# Editing a minibinder against a MarR family regulator from Ezakiella

The starting design is a helical minibinder of 75 residues, modelled against a MarR family winged helix-turn-helix transcriptional regulator from Ezakiella.

Target sequence: MNDKKFNDDIVEIEEYIRYLDWKIRLKGRTILADEDITPLQFYALQMIKYQNGKATPKYLTNLLKIAPSTVSDMIRKMEETGYIKKEVTEYDKRSFYIDVTDKGNRVIDDVIEERHKFLQKCLADESDQEIEKIREGLKHLYEVLKKQ

Starting design: MTYREIVLGSGVPVPPDQLDLLDEFAREAAAENDSGDPFELARQVIIRYPESRGFSPEQARELADEAVEIVKAFQ

A model of the two together, with the target as the first chain:
Amino acid sequence: MNDKKFNDDIVEIEEYIRYLDWKIRLKGRTILADEDITPLQFYALQMIKYQNGKATPKYLTNLLKIAPSTVSDMIRKMEETGYIKKEVTEYDKRSFYIDVTDKGNRVIDDVIEERHKFLQKCLADESDQEIEKIREGLKHLYEVLKKQ
Amino acid sequence: MTYREIVLGSGVPVPPDQLDLLDEFAREAAAENDSGDPFELARQVIIRYPESRGFSPEQARELADEAVEIVKAFQ
């Protein structure tokens, strides 16, 4: 027991958070089969959103490490299917920023909703009291970490 | 479709500053068994990456199988 750097509770809490985060994220992606967006395009869509309207083709080329022509084709397709929009800069008409459309935001929200559906299915046989215990334990940890 | 495109598309949470590490894992996996299949290469990368982050071999294999199958559904 005392030979360990950390007690079992700390080790297990970190492991559970890490594994559950991965598992839930993977499940949310299953709904993309119903959209006209590929999984790679969805990854790019999320990264574009995190740039808050300042994503560029160069940003995506560096991020994805794929040919600039492939990035250009991807941007064209995603604009054609309505997930992103281009915003031209004043100083160089061949330069543009890329931002997410309402449709793009909706598919991001649909992935998150699928995570909720997955949790709901997994917890379907749990009582309200059992679900409350899980929620309260997670909330307590959240409040402790939020103070940092 | 490259192994990197498969890994990134699957939703595996790899921070951008660790993407070069995935290339190293891919080189290691290819050196051990070059099947020529980018999905198998991606599986091997997704096994190695979570193992390097402290997941058990069983957890890593489970997550890798699920991640690859998600992207395959779009073939």

The binder lies along the target helix carrying R18, Y19, W22 and L26. Binder residues V12, P13, Y49, P50, F55 and L63 surround target W22. The binder's helix 4 runs past target K23, L26 and K27 toward P39, its helix 1 reaches target R29, L40 and Y43, and its helix 2 forms salt bridges with target K65.

All structures and outcomes here are computed, with each effect drawn from comparing predicted interfaces and nothing measured. Each mutant is built on the best design so far, the incumbent, and judged against it.

## Q59->D

Binder Q59, in helix 4, hydrogen-bonds to target E15 and rests against target Y19. Q59->D is worth a look because it leaves predicted binding about where it was. Aspartate keeps the Y19 contact but loses the hydrogen bond, which suggests that this bond contributes little. The starting design remains the incumbent.

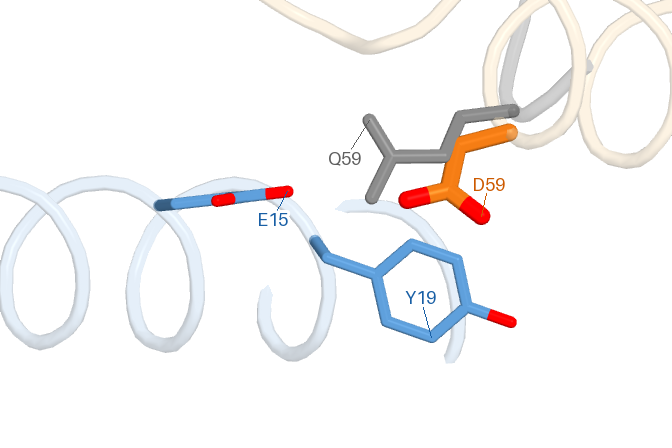
Q59->D beside target E15 and Y19, with the old side chain in gray, the new one in orange and target residues in blue. Each close-up shows one of several predicted models, with close polar atoms joined by dashes; the text follows the consensus of the predictions, so the two can differ.

## Y49->K

Binder Y49, in helix 3, lies against target W22. With Y49->K, the binder is predicted to hold the target less firmly, and no reliable pose emerges. A flexible, charged lysine is probably a poor substitute for an aromatic ring beside tryptophan. The edit is dropped.

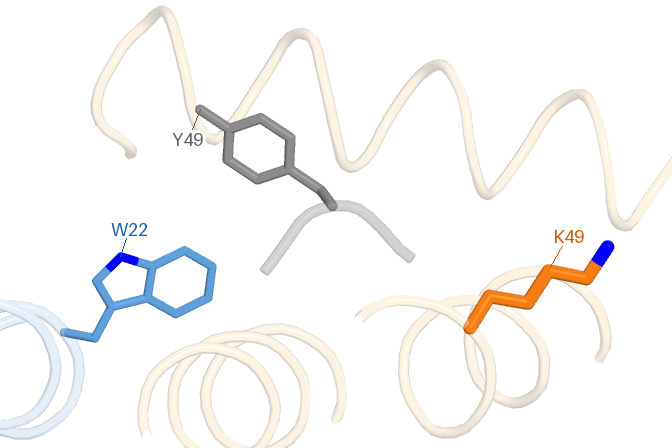
Y49->K near target W22, with the mutant laid onto the incumbent's pose.

## E66->L

Binder E66, in helix 4, forms salt bridges with target K23 and K27 and touches target L26. E66->L disfavors binding in the prediction, and the binder's placement becomes uncertain. Leucine cannot pair with the lysines, and in this design its nonpolar surface apparently fails to compensate. E66 stays.

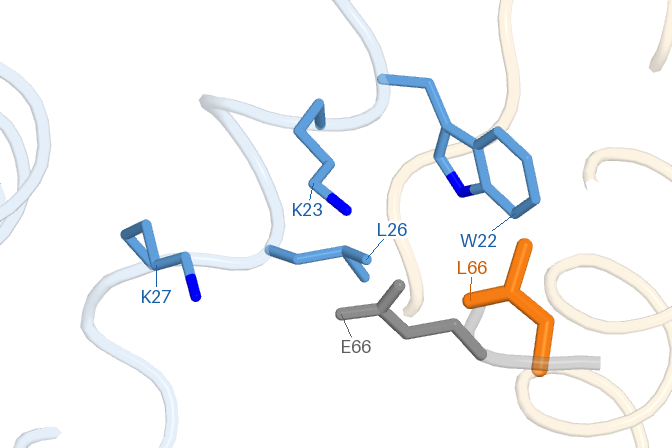
E66->L among target W22, K23, L26 and K27.

## R4->E

Binder R4, in helix 1, sits against target K65, bringing like charges together. The model reports impaired binding for R4->E, with no dependable pose. Charge alone would favor glutamate, so the result is unexpected. Arginine's long side chain may supply useful contact, and binder D20 and D23 already offer acidic partners to K65. R4 is retained.

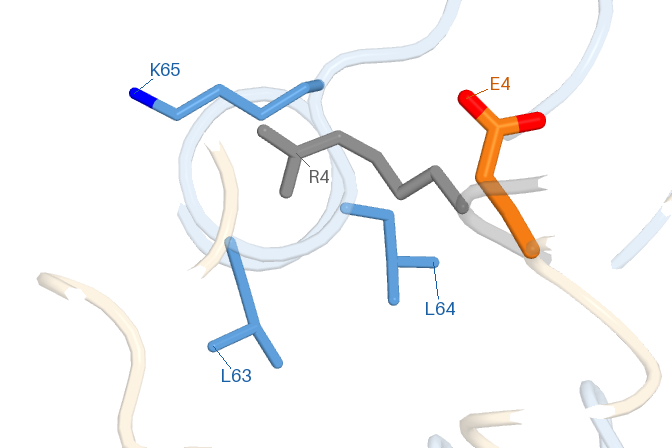
R4->E near target L63, L64 and K65.

## I70->V

Binder I70, in helix 4, leans on target L26. I70->V makes little difference to predicted binding. The shorter valine only grazes target L26 and R29, while binder I46 picks up contact with target W22. Close contact between position 70 and L26 seems dispensable here, but the incumbent is unchanged.

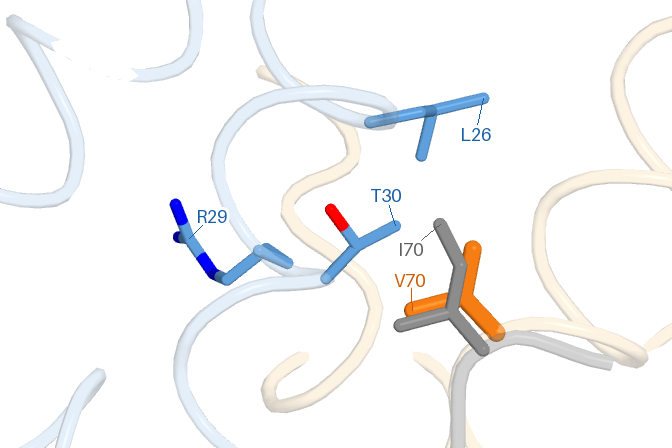
I70->V beside target L26, R29 and T30.

## S10->L

Binder S10, in helix 1, makes only glancing contact with target L26 and R29. With S10->L, the modelled hold on the target weakens and the pose is unresolved. There may be too little room for leucine, although the contacts cannot confirm this. The edit is discarded.

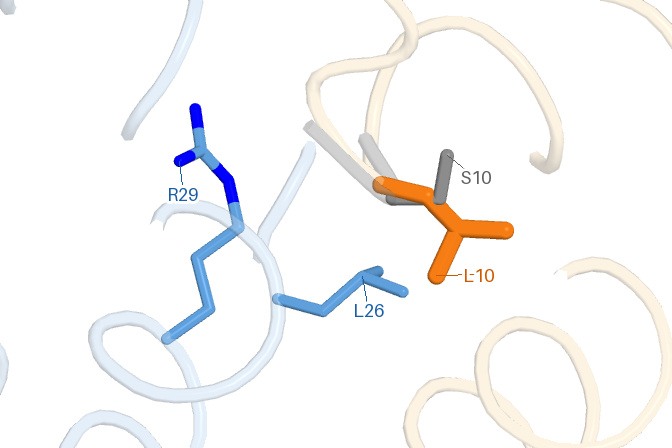
S10->L facing target L26 and R29.

## S10->D

The same serine, at the edge of target L26 and R29, now becomes aspartate. S10->D is predicted to disfavor binding, and the model cannot place the binder with confidence. A possible charge pairing with R29 brings no evident benefit. Since both a nonpolar and an acidic replacement lose ground, serine's small size may be what matters. S10 stays.

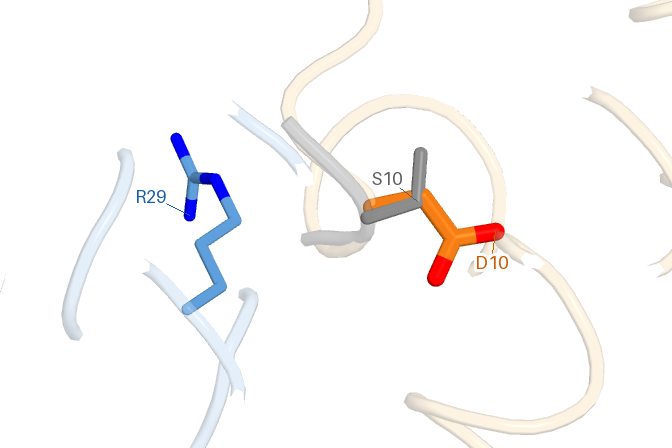
S10->D near target R29.

## F74->A

Binder F74, near the end of helix 4, contacts target L32, A33 and P39. For F74->A, the model gives improved binding. Alanine keeps only the P39 contact. Elsewhere, binder I70 reaches target R29, I46 meets target W22, and E51 gains a backbone hydrogen bond to target R18, while P50 loses touch with W22. Removing the ring may let the binder settle more comfortably along the target helix. This mutant becomes the incumbent.

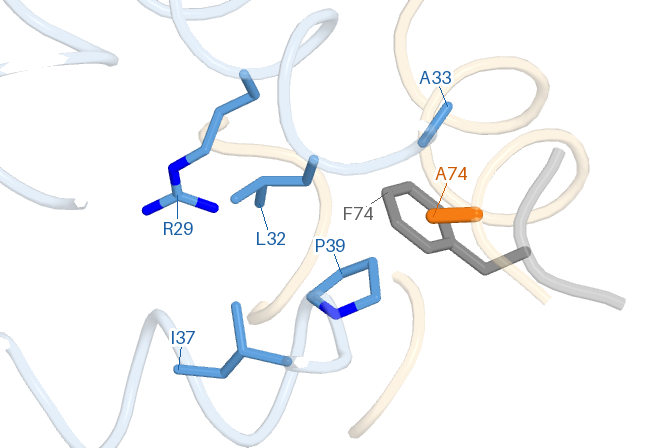
F74->A among target R29, L32, A33, I37 and P39.

## I70->Q

Binder I70 now rests on both target L26 and R29. I70->Q merits a look because it impairs predicted binding. Glutamine merely brushes those residues, and binder Y49 loses contact with target W22, although F55 gains contact with target E15. In this background, the polar side chain seems to give up packing without an adequate return. The incumbent keeps I70.

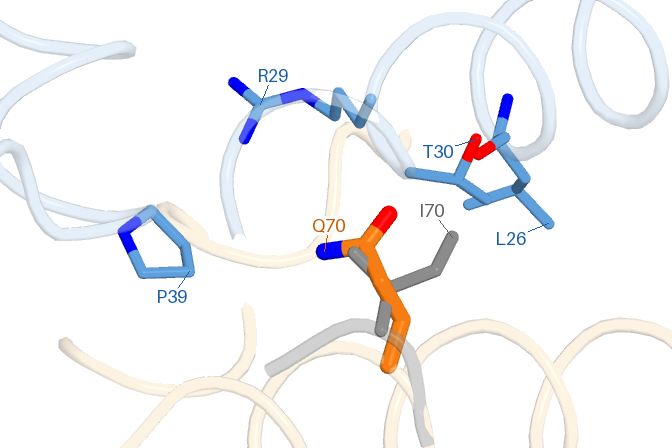
I70->Q beside target L26, R29, T30 and P39.

## I70->D

Aspartate is next to replace binder I70 against target L26 and R29. With I70->D, the binder is expected to hold the target far less firmly, and no credible pose is found. A short, charged side chain is probably costly to bury beside L26, even with an arginine nearby. The edit is dropped.

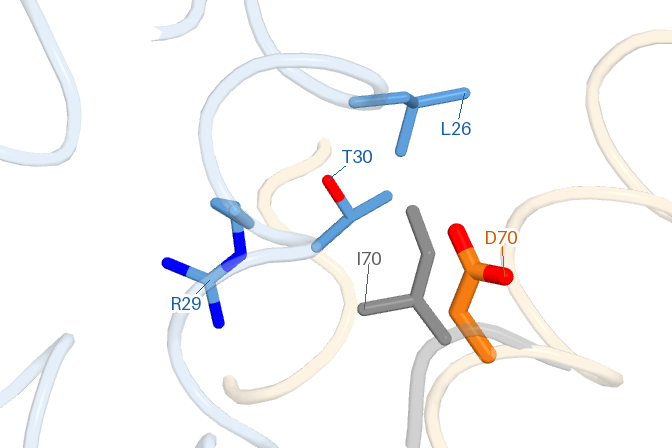
I70->D beside target L26, R29 and T30.

## L8->I and L63->P

Binder L8, in helix 1, touches target L40 and Y43, while binder L63, in helix 4, lies against target Y19 and W22. Together, L8->I and L63->P strongly disfavor predicted binding and leave the pose uncertain. Proline is the likelier cause, since it disrupts helical hydrogen bonding, but neither edit is tested alone. Both leucines stay.

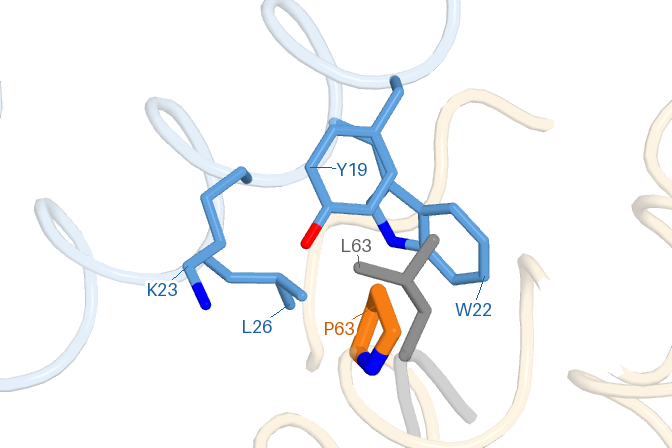
L63->P among target Y19, W22, K23 and L26.

## L19->F

Binder L19, in helix 2, touches the target's L63. The model returns essentially unaltered binding for L19->F. Phenylalanine keeps that contact, and binder P50 regains contact with target W22. The site appears to accept either hydrophobic side chain without rewarding extra bulk. The incumbent keeps L19.

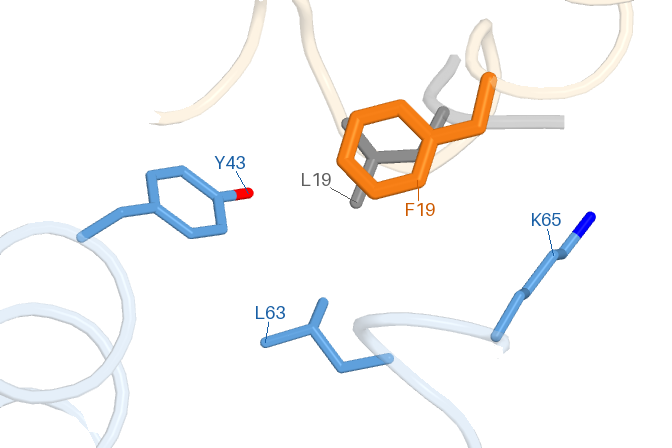
L19->F near target Y43, L63 and K65.

## P50->A and I70->Q

In the incumbent, binder P50 in helix 3 has no steady target contact, and binder I70 lies against target L26 and R29. P50->A with I70->Q deserves a look because the pair greatly improves predicted binding. A50 sits against target W22 and Q70 against target R29. Binder G54 gains a backbone hydrogen bond to target R18 and E62 adds packing against target Y19, while the I46 and E51 contacts disappear.

I70->Q alone loses ground on this same incumbent, so adding P50->A makes the difference, perhaps by relaxing helix 3 against W22. Whether P50->A would help without Q70 is untested. Both edits are carried forward.

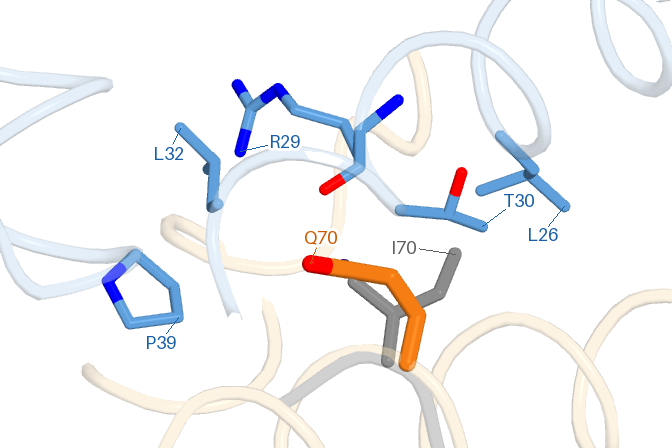
I70->Q, one edit of the pair, among target L26, R29, T30, L32 and P39.

## A50->K

Binder A50 now nestles against target W22. With A50->K, the binder's predicted hold is much weaker, and the model settles on no trustworthy pose. A long, charged side chain probably fits poorly where a methyl group meets the tryptophan ring. A50 stays.

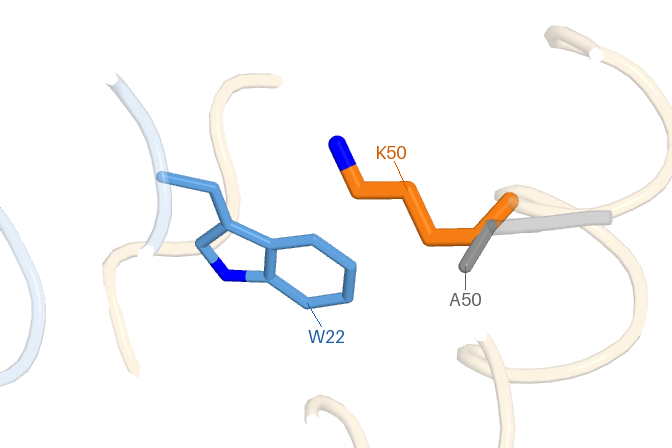
A50->K beside target W22.

## F55->V

Binder F55, in the loop before helix 4, spans target R18, Y19 and W22. F55->V disfavors binding in the model. Valine only just reaches R18, and binder E62 loses its packing against Y19. Binder Q70 gains a hydrogen bond to the backbone of target R29, and A74 also meets R29, but these apparently cannot replace the broad aromatic contact. F55 is retained.

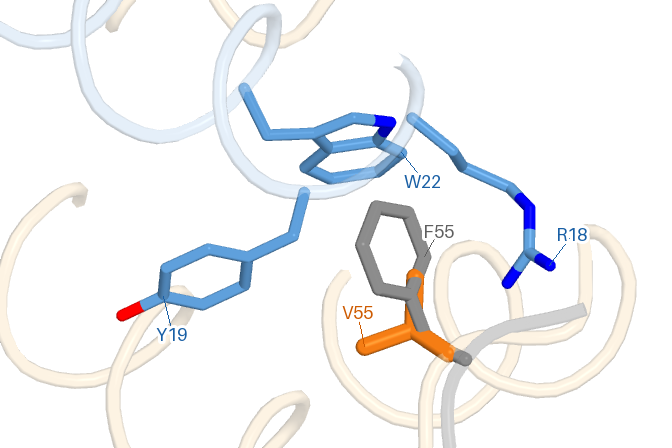
F55->V facing target R18, Y19 and W22.

## E66->L

Binder E66 still forms salt bridges with target K23 and K27, and it lies against target L26 and K27. On the present incumbent, the model gives improved binding for E66->L. Leucine gives up the salt bridges but keeps the packing, and binder L63 extends its contacts to target K23 and L26.

The same edit impairs predicted binding in the starting design. The intervening edits at positions 50, 70 and 74 may seat helix 4 so that leucine can make better use of L26 and the nonpolar stem of K27. This mutant becomes the incumbent.

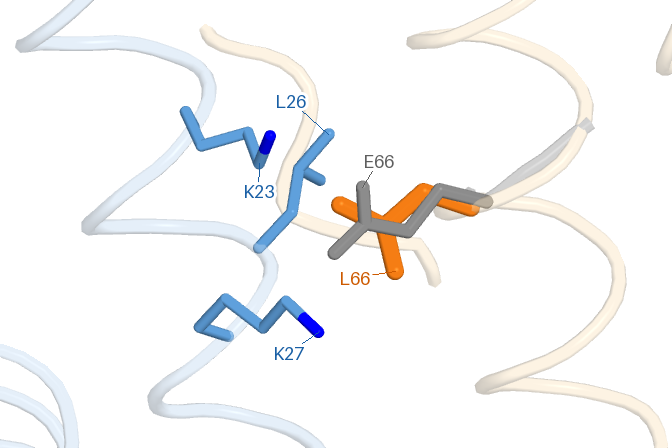
E66->L among target K23, L26 and K27.

## Q70->I

Binder Q70 lies against target R29 and T30, and this edit restores the original isoleucine. Q70->I is worth noting because it sharply impairs predicted binding, leaving no reliable pose. The earlier preference for isoleucine is reversed. With A50 and L66 present, position 70 may face a more polar patch that suits glutamine, though the contacts do not settle this. Q70 stays.

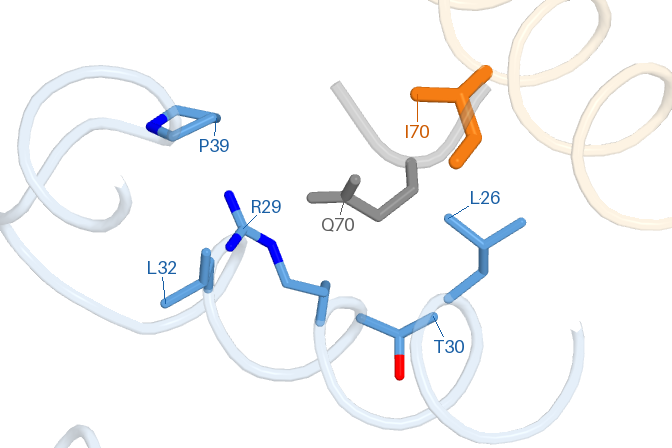
Q70->I near target L26, R29, T30, L32 and P39, with the mutant laid onto the incumbent's pose.

## P13->A

Binder P13, in the loop after helix 1, rests on target W22 and R25. With P13->A, the binder is predicted to hold the target far less firmly. Alanine loses W22 and only skims R25. Proline probably provides both a ring to lay against the tryptophan and a rigid loop to position it. The edit is discarded.

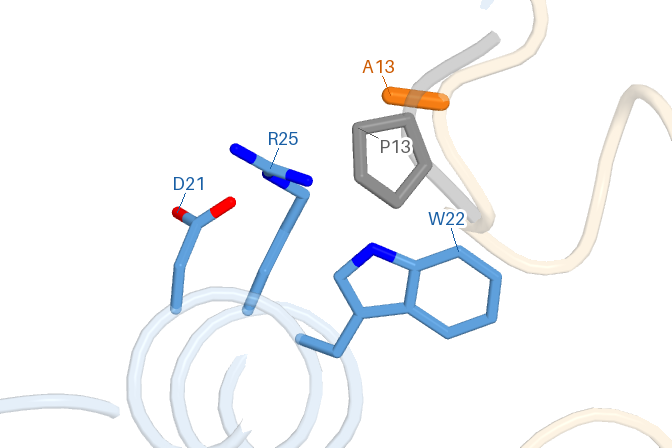
P13->A beside target D21, W22 and R25.

## The final design

The best design carries P50->A, E66->L, I70->Q and F74->A. Its predicted binding is far better than the starting design's, and its interface is modelled with confidence.

Final design: MTYREIVLGSGVPVPPDQLDLLDEFAREAAAENDSGDPFELARQVIIRYAESRGFSPEQARELADLAVEQVKAAQ

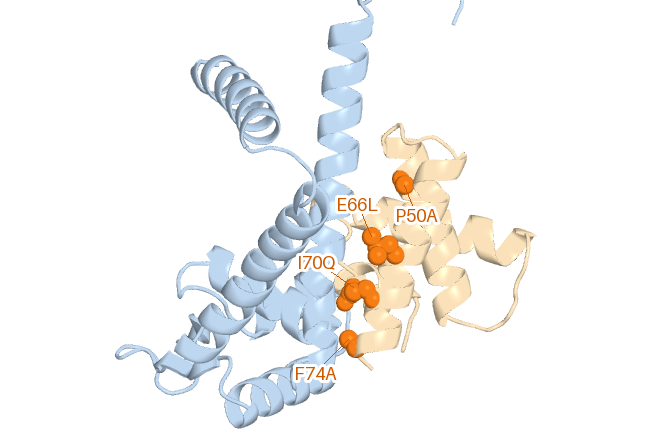
The final complex, with the target in pale blue, the binder in pale orange and side chains that differ from the start as orange spheres.

## What this target wants from a binder

The predictions favor a close, largely nonpolar enclosure around target W22. On the binder, that means proline at 13, aromatic rings at 49 and 55, and a small alanine at 50, with V12 and L63 completing the surface. Lysine at 49 or 50 and smaller side chains at 13 or 55 are disfavored.

Along the binder's helix 4, they favor leucine at 66 against target L26 and K27, glutamine at 70 against target R29 and T30, and alanine at 74 near target L32 and P39. The choices at 66 and 70 depend on context, since each loses ground when introduced alone into an earlier design. Aspartate at 70 is best avoided, and probably proline at 63 too.

In the binder's helix 1, the predictions favor keeping the small serine at 10, and arginine at 4 despite the neighboring target K65. Binder positions 19 and 59 tolerate the substitutions tried. Overall, the modelled interface rewards close fit more consistently than charge pairing.